The binder covers a surface made of a helix, several strands and their connecting loops on the [ribosomal protein bS18]-alanine N-acetyltransferase of an Oscillospiraceae bacterium. Aromatic and other nonpolar side chains line the strands, with charged ones among and around them. The binder, a 69-residue miniprotein, meets this surface with its second and third helices and the loop between them.

Target sequence: MIEFVLMEKRHLDGLVKVEEECFNSGYAKNTFEKELENKIAVYFVAEEADEVLGYAGMWNICGSADIMNVGVLKKNRCMGIAQKLLFVIEDYCRRNNVFEINLEVRKSNIPARNLYKKLGYNEIDVRKGYYDGKEDAVIMKKILTGDEK

Starting binder: MEELYELYRELAEKYGFDEEERGQFPIVLDRAEMKYRGAGEDAQEYVIAKYRTIILKLAILLLAERAAQ

Modelled complex:
Amino acid sequence: MIEFVLMEKRHLDGLVKVEEECFNSGYAKNTFEKELENKIAVYFVAEEADEVLGYAGMWNICGSADIMNVGVLKKNRCMGIAQKLLFVIEDYCRRNNVFEINLEVRKSNIPARNLYKKLGYNEIDVRKGYYDGKEDAVIMKKILTGDEK
Amino acid sequence: MEELYELYRELAEKYGFDEEERGQFPIVLDRAEMKYRGAGEDAQEYVIAKYRTIILKLAILLLAERAAQ
């Protein structure tokens, strides 16, 4: 059974593997260690039998959240893990008085852009050359207006 | 980038942040520099604006925590 839990030190080795596969590992272990000490950081890990399958992390800055990364190992993709991580992020945000969630995504990453749109994020801007001076970022935002169910 | 470091120095001097409080800003500043260095000119303006707001809000959070003690 896949569990979604807050990041802990025990997850670091598994998180490095996800980061290396998904993003090119320049900041992997040092970054996660710093984020464990970062007061504004909130990271959720998808794990099963002590194996890290993926993660999503954000910074909560006075009620405005910025998603830092979402990563799922290739072998675990198409299992709804990224969607569940984003749901867990949103649930946390609503319970912690966050009024909006922001992110940047590669313009070419159509699957991710479609997932974010499905989850209620709107594309609000484009920043030319954000990724390595070569690829544009689409800026997306979801407003959490206190809508109740 | 010099704008963000100057902002941090001004805030730290004005409000007298202690060593623990000051330690939170390098994490944010390092991330901003990494994003800035990798970005084209249009995106660099976005990075500066975004992280300026983050730095200001971090200062507000630290001051609010100080007042609650």
């Amino acid at each position: 059974m896949i569990e979604f839990v807050l990041m802990e030190k025990r997850h670091l080795d598994g998180l490095v593997k996800v980061e290396e596969e998904c993003f090119n590992s320049g900041y992997a272990k040092n970054t996660f260690e710093k984020e464990l000490e970062n007061k504004i950081a909130v990271y959720f890990v998808a794990e099963e039998a002590d194996e890290v399958l993926g993660y999503a992390g954000m910074w909560n800055i006075c009620g405005s959240a910025d998603i830092m990364n979402v990563g799922v190992l290739k072998k675990n993709r198409c299992m709804g893990i990224a969607q569940k991580l984003l749901f867990v992020i949103e649930d946390y945000c609503r319970r912690n008085n966050v009024f909006e969630i922001n992110l940047e995504v590669r313009k070419s990453n159509i699957p991710a852009r479609n997932l974010y749109k499905k989850l209620g994020y709107n594309e609000i801007d484009v920043r030319k050359g954000y990724y390595d001076g070569k690829e544009d970022a689409v800026i997306m935002k979801k407003i959490l207006t206190g809508d109740e169910k | 980038m010099e704008e963000l470091y100057e902002l941090y120095r001004e805030l730290a001097e004005k409000y007298g942040f202690d060593e623990e409080e000051r330690g939170q800003f390098p994490i944010v500043l390092d991330r901003a520099e990494m994003k800035y260095r990798g970005a084209g000119e249009d995106a660099q303006e976005y990075v500066i604006a975004k992280y300026r707001t983050i730095i200001l809000k971090l200062a507000i959070l630290l001051l609010a925590e100080r007042a609650a003690q």

All structures here are modelled, and every effect on binding is a computational judgement of the predicted interface, with nothing measured.

At the start, the binder's Val28, Arg31, Tyr51 and Ile54 gather around target Trp59, while its Tyr46 and Lys50 engage target Glu104. Each trial makes one or more replacements in the current lead, initially this starting design.

In trial 1, Gly38→Met + Val47→Asn underperforms in silico. Position 38, at the end of helix 2, keeps its backbone hydrogen bonds to target Asp132 and Gly133, and the methionine side chain adds no contact. Position 47, in helix 3, still only grazes target Tyr130, now with a polar group. Binder Tyr46 loses its packing against target Glu104, though either replacement could be responsible.

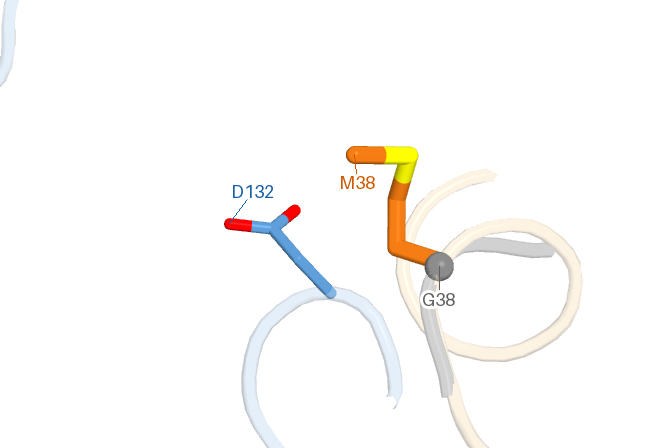
Gly38→Met beside target Asp132, with the old side chain in gray, the new one in orange and target residues in blue. Dashes in these pictures mark polar contacts in a single prediction; the text goes by what most predictions agree on, which may be fewer bonds.

Trial 2, Ile27→His + Gly40→Met, leaves predicted binding about level. In helix 2, His27 exchanges isoleucine's contact with target Asn38 for Lys34 and Glu35, hydrogen bonding to the latter. Met40, in the loop, keeps the backbone bond to target Gly129 and lies against Gly129 and Gly133. Binder Asp30 and Arg31 lose their salt bridges, which may cancel these gains. The current lead stays.

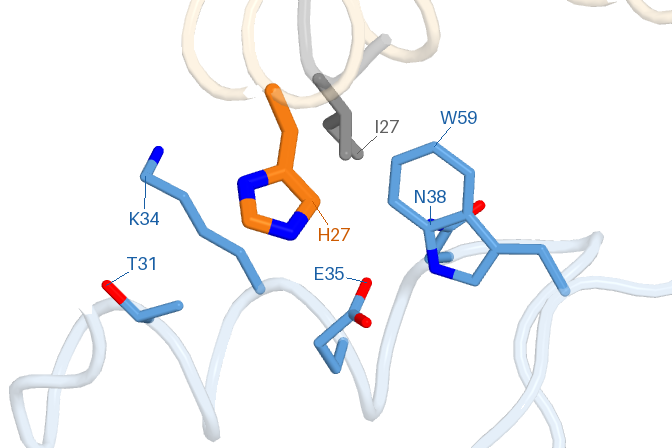
Ile27→His with target Lys34, Glu35 and Asn38.

Lys35→Val + Gly38→Leu, trial 3, gives a poorer predicted binder. Val35, in helix 2, rests against target Tyr130, which lysine only brushed, but Leu38 keeps just the backbone bond to target Asp132 and loses Gly133. Both new residues are hydrophobic, yet the added packing does not make the pair pay off.

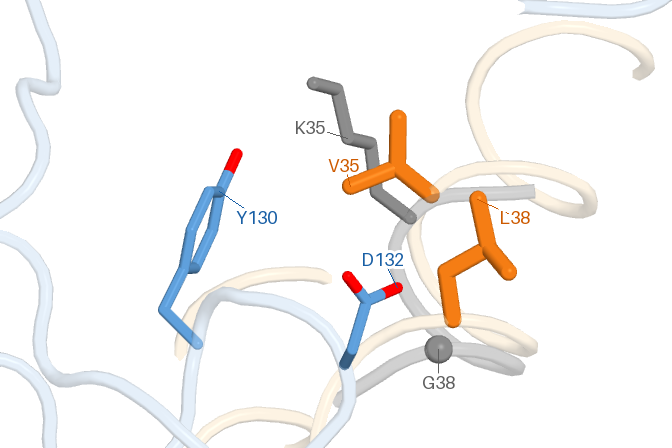
Gly38→Leu + Lys35→Val with target Tyr130 and Asp132.

In trial 4, Lys50→Arg alone underperforms in silico. From helix 3, lysine lies against target Asp66 and forms a salt bridge with Glu104. Arginine bridges to Asp66 instead and gives up Glu104, as does the packing of neighbouring binder Tyr46. The charge is unchanged, so the broader guanidinium group probably fits this acidic spot less well.

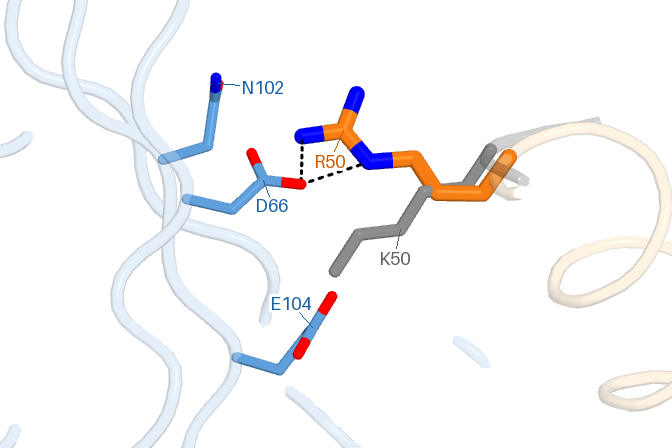
Lys50→Arg between target Asp66 and Glu104.

Trial 5 brings Gln24→Tyr + Ile27→Tyr and a poorer predicted binder. Early in helix 2, Tyr24 still touches target Lys39 but loses glutamine's hydrogen bond to its backbone. The binder's Tyr27 spreads over target Lys34, Glu37 and Asn38, while its Ile54 comes off target Trp59. The two rings may gain contact at the rim at the expense of the centre.

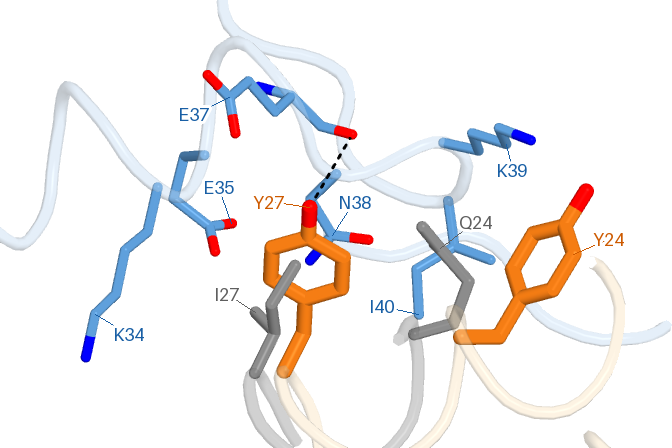
Ile27→Tyr + Gln24→Tyr along target Lys34, Glu37, Asn38 and Lys39.

With Arg31→Met + Leu56→Glu, trial 6 outperforms the current lead in silico. Met31, in the middle of helix 2, gives up arginine's salt bridge to target Glu35, keeps Trp59 and Met68, and adds the target's Tyr27. A flexible, uncharged side chain plausibly suits this nonpolar cluster. Binder Ile27 also reaches target Lys34 and Glu37. Position 56, in helix 3, has no lasting target contact before or after, but its share in the gain cannot be separated. Both replacements are carried forward.

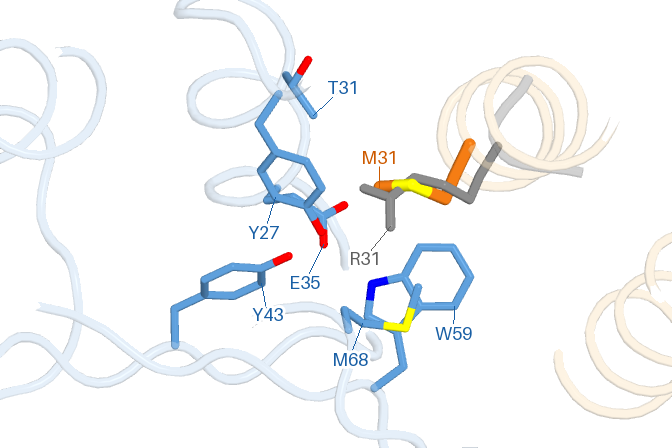
Arg31→Met among target Tyr27, Glu35, Trp59 and Met68.

Trial 7, Ile27→Tyr + Met31→Phe, is a far poorer predicted binder. Phe31 touches the same target residues as methionine, and the tyrosine trades target Glu37 for contact and a hydrogen bond with Glu35. However, binder Asp30 loses its salt bridge to target Lys34, and binder Ile54 leaves Trp59. Rigid rings a helical turn apart may be too bulky for the helices to settle.

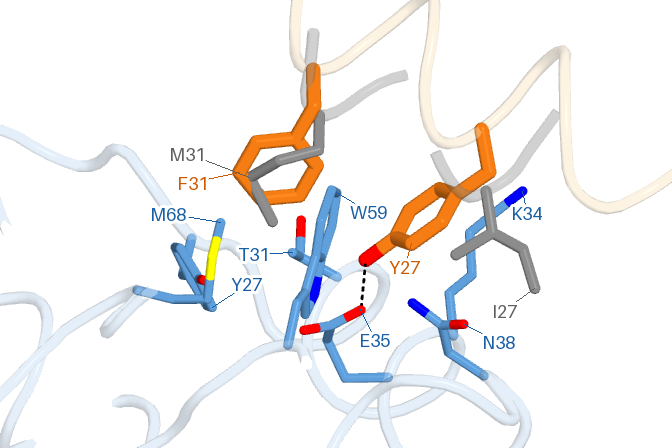
Ile27→Tyr + Met31→Phe with target Tyr27, Lys34, Glu35, Trp59 and Met68.

In trial 8, Gly38→Ala makes no appreciable difference in silico and is not kept. The hydrogen bond to target Asp132 survives. It runs from backbone to backbone, and there appears to be room for a methyl group beside it.

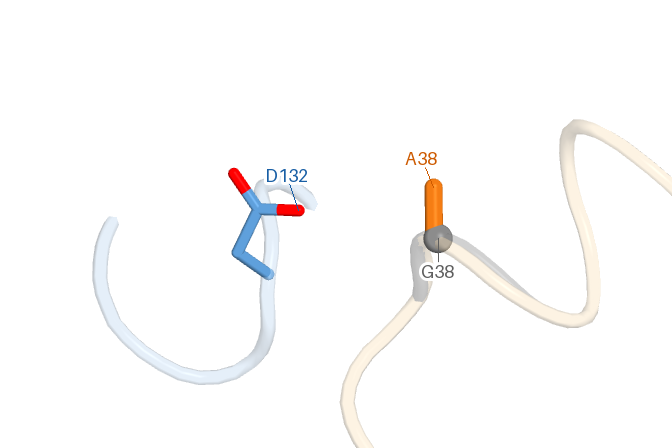
Gly38→Ala next to target Asp132.

Met31→Arg + Gly40→Ser underperforms in silico in trial 9. Arg31 retains target Trp59 and Met68, but loses Tyr27 and does not recover its earlier salt bridge. Ser40 keeps the bond to target Gly129, nestles against it and adds a hydrogen bond to the Lys128 backbone. The result fits a preference for methionine at 31, although the serine prevents a clean comparison.

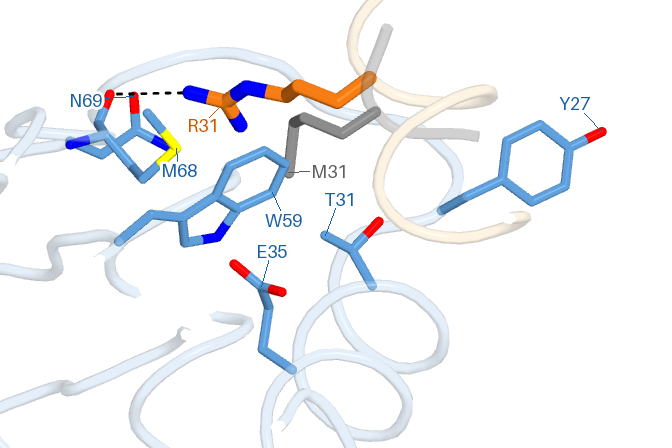
Met31→Arg with target Tyr27, Trp59 and Met68.

In trial 10, Ile27→Glu + Ile54→Phe underperforms by a wide margin in silico. Glu27 loses contact with target Glu37, perhaps through repulsion between like charges. Phe54, in helix 3, keeps target Trp59 and Ile61 and extends to Asp66, an unpromising partner for a nonpolar ring. Binder Gln24 also loses its hydrogen bonds to the backbone of target Glu37 and Lys39, suggesting that this edge has shifted.

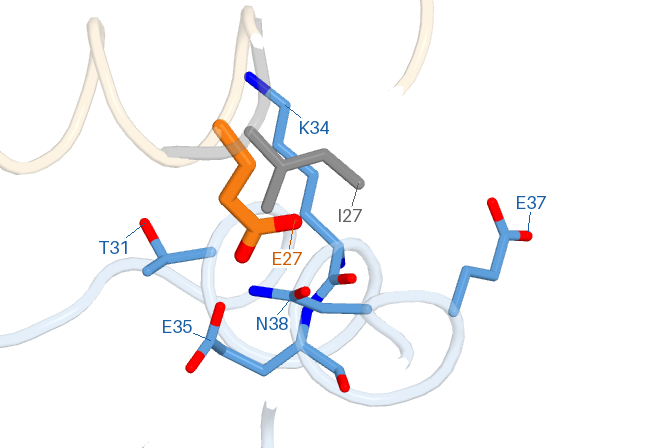
Ile27→Glu near target Lys34, Glu35, Glu37 and Asn38.

Trial 11, Gly38→Lys + Leu58→Lys, yields a poorer predicted binder. Lys38 hydrogen bonds to target Ser25 and regains the backbone bond to Gly133. In helix 3, Lys58 bonds to target Asn38 and lies against Ile40, which leucine hardly reached. Meanwhile binder Ile27 loses target Glu37 and binder Leu62 loses Lys39. The new polar bonds may not repay the cost of partly burying charged groups.

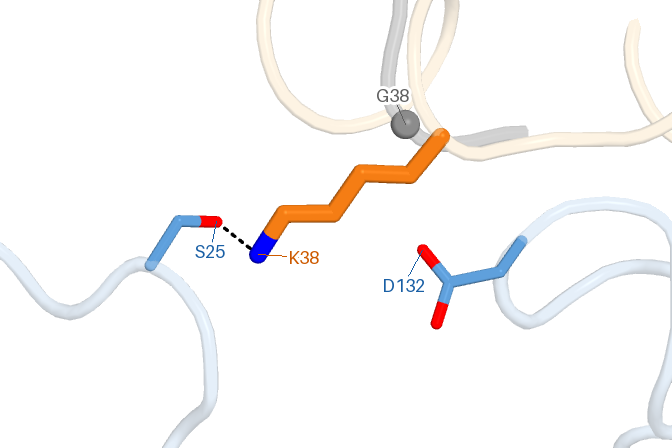
Gly38→Lys with target Ser25 and Asp132.

Lys35→Ala, in trial 12, underperforms in silico. Lysine only skims target Met68 and Tyr130, but alanine reaches neither, and binder Met31 also loses Met68. The long side chain may help close off the nonpolar cluster, doing more than its light contacts suggest.

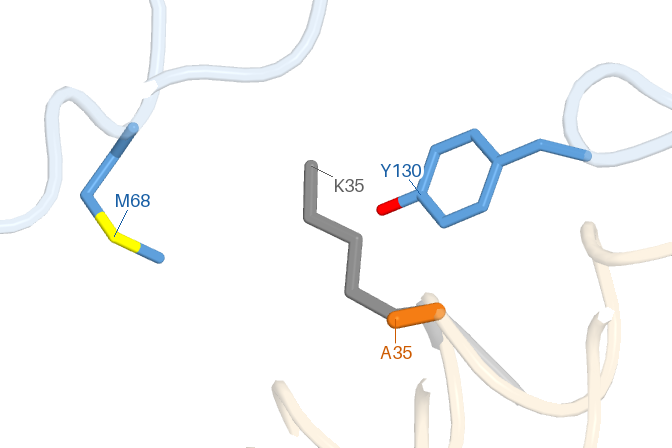
Lys35→Ala facing target Met68 and Tyr130.

In trial 13, Pro26→Asn gives a better predicted binder. Neither residue makes sustained contact with the target from this position in helix 2. Binder Lys50 loses a salt bridge to target Asp66 and binder Ile54 loses Ile61, so the contacts do not explain the gain. Proline lacks the backbone NH used in helical hydrogen bonding, and replacing it may let the helix sit more comfortably. Asn26 joins the current lead.

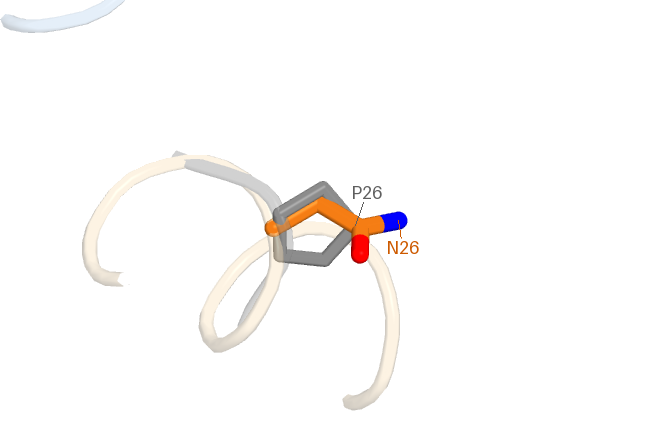
Pro26→Asn, with no target residue close enough to be drawn.

Trial 14, Gln24→Trp, is on a par with the current lead in silico and is not adopted. Tryptophan keeps the hydrogen bond to the target's Glu37 backbone and loses the one to Lys39, while leaning on both Asn38 and Lys39. The extra packing seems to balance the missing bond.

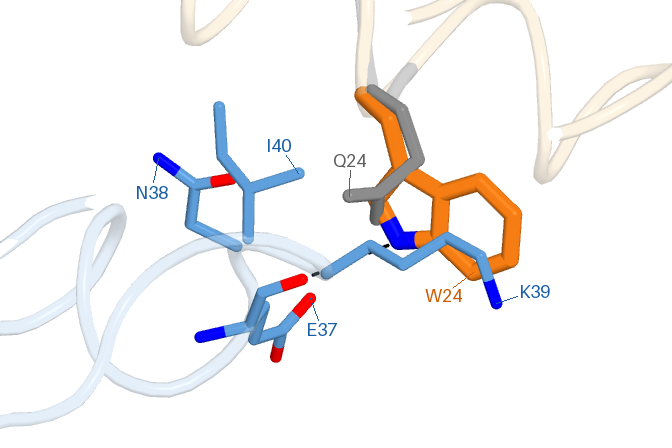
Gln24→Trp along target Glu37, Asn38 and Lys39.

Trial 15 combines Asp30→Trp + Lys57→Glu and underperforms in silico. In helix 2, Trp30 replaces a salt bridge to target Lys34 with packing against Thr31 and Lys34. In helix 3, Glu57 keeps lysine's contacts with target Ile61 and Cys62 but reverses the charge. Either the lost ion pair or an added negative charge facing this acidic protein could account for the decline.

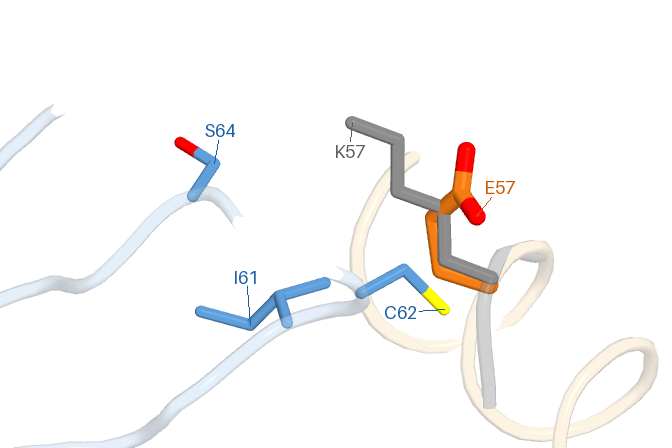
Lys57→Glu beside target Ile61, Cys62 and Ser64.

In trial 16, Lys35→Met is about as good a predicted binder as the current lead, which keeps its lysine. Methionine still brushes target Tyr130, though no longer Met68. Set beside the alanine result, this suggests that length matters more than charge here.

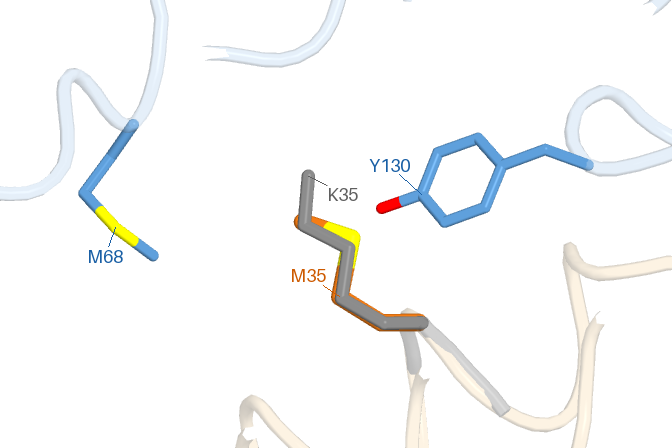
Lys35→Met facing target Met68 and Tyr130.

Ile27→Lys + Asp42→Asn makes trial 17 a poorer predicted binder. Lys27 covers the same target residues as isoleucine, Lys34, Glu37 and Asn38, without forming a salt bridge. Position 42, at the start of helix 3, stays in marginal contact with target Lys128 but loses its complementary charge. Binder Leu62 comes away from target Lys39, and the contacts leave open which replacement costs more.

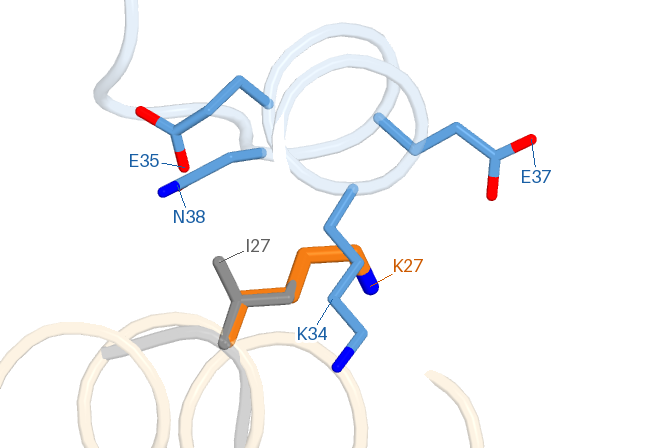
Ile27→Lys near target Lys34, Glu35, Glu37 and Asn38.

In trial 18, Ile27→Val + Leu58→Phe underperforms in silico. The shorter Val27 keeps target Lys34 and Asn38 but no longer reaches Glu37. Phe58 presses against target Lys39 and Ile40, where leucine only skirted Ile40 and Ile61. The loss could come from too little bulk at 27, too much at 58, or both.

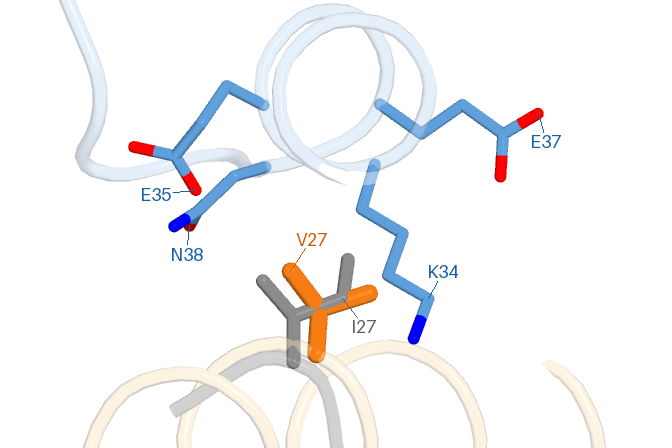
Ile27→Val near target Lys34, Glu35, Glu37 and Asn38.

The best design overall is that of trial 13, carrying Pro26→Asn + Arg31→Met + Leu56→Glu. It is a far better predicted binder than the starting design, and its interface is modelled with confidence.

Final binder: MEELYELYRELAEKYGFDEEERGQFNIVLDMAEMKYRGAGEDAQEYVIAKYRTIIEKLAILLLAERAAQ

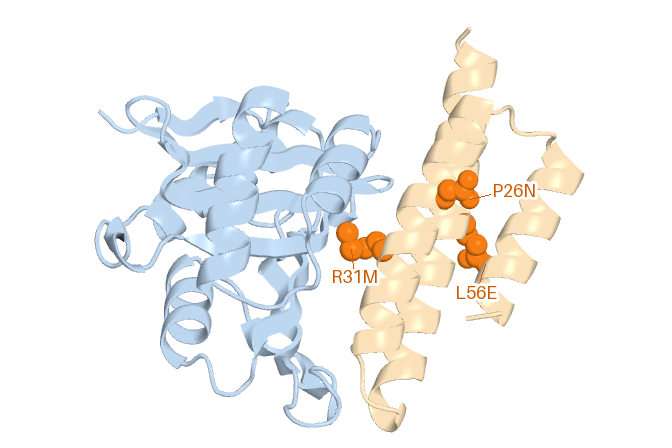
The whole final complex, with the target in pale blue, the binder in pale orange and the side chains that differ from the start as orange spheres.

For this target, the predictions favor a nonpolar centre around its Trp59, supplied by binder Val28, Met31, Tyr51 and Ile54. Methionine at 31 also reaches the target's Tyr27 and Met68, and designs with arginine or phenylalanine there fare worse, though always alongside another replacement. Nearby, the predictions favor lysine over arginine at binder position 50 to pair with target Glu104. Binder Tyr46, never varied, hydrogen bonds to that glutamate and contacts target Arg127, Tyr130 and Ile139.

At one rim, the favored design lays Ile27 along the target helix and pairs Asp30 with target Lys34 and Glu65 with target Lys39. Binder position 24 accepts glutamine or tryptophan, both able to hydrogen bond to the target backbone. At the other rim, binder positions 38 and 40 bond through their backbones to target Asp132 and Gly129. Glycine or alanine suffices at 38, and position 35 is best served by a long side chain such as lysine or methionine. Away from the target, asparagine is favored over proline at binder position 26.

The predictions argue against trimming position 35 to alanine and, less firmly because the replacements came in pairs, against large residues at 38, tyrosine or charged residues at 27, and phenylalanine at 54. Extra contacts at the rims do not by themselves improve predicted binding.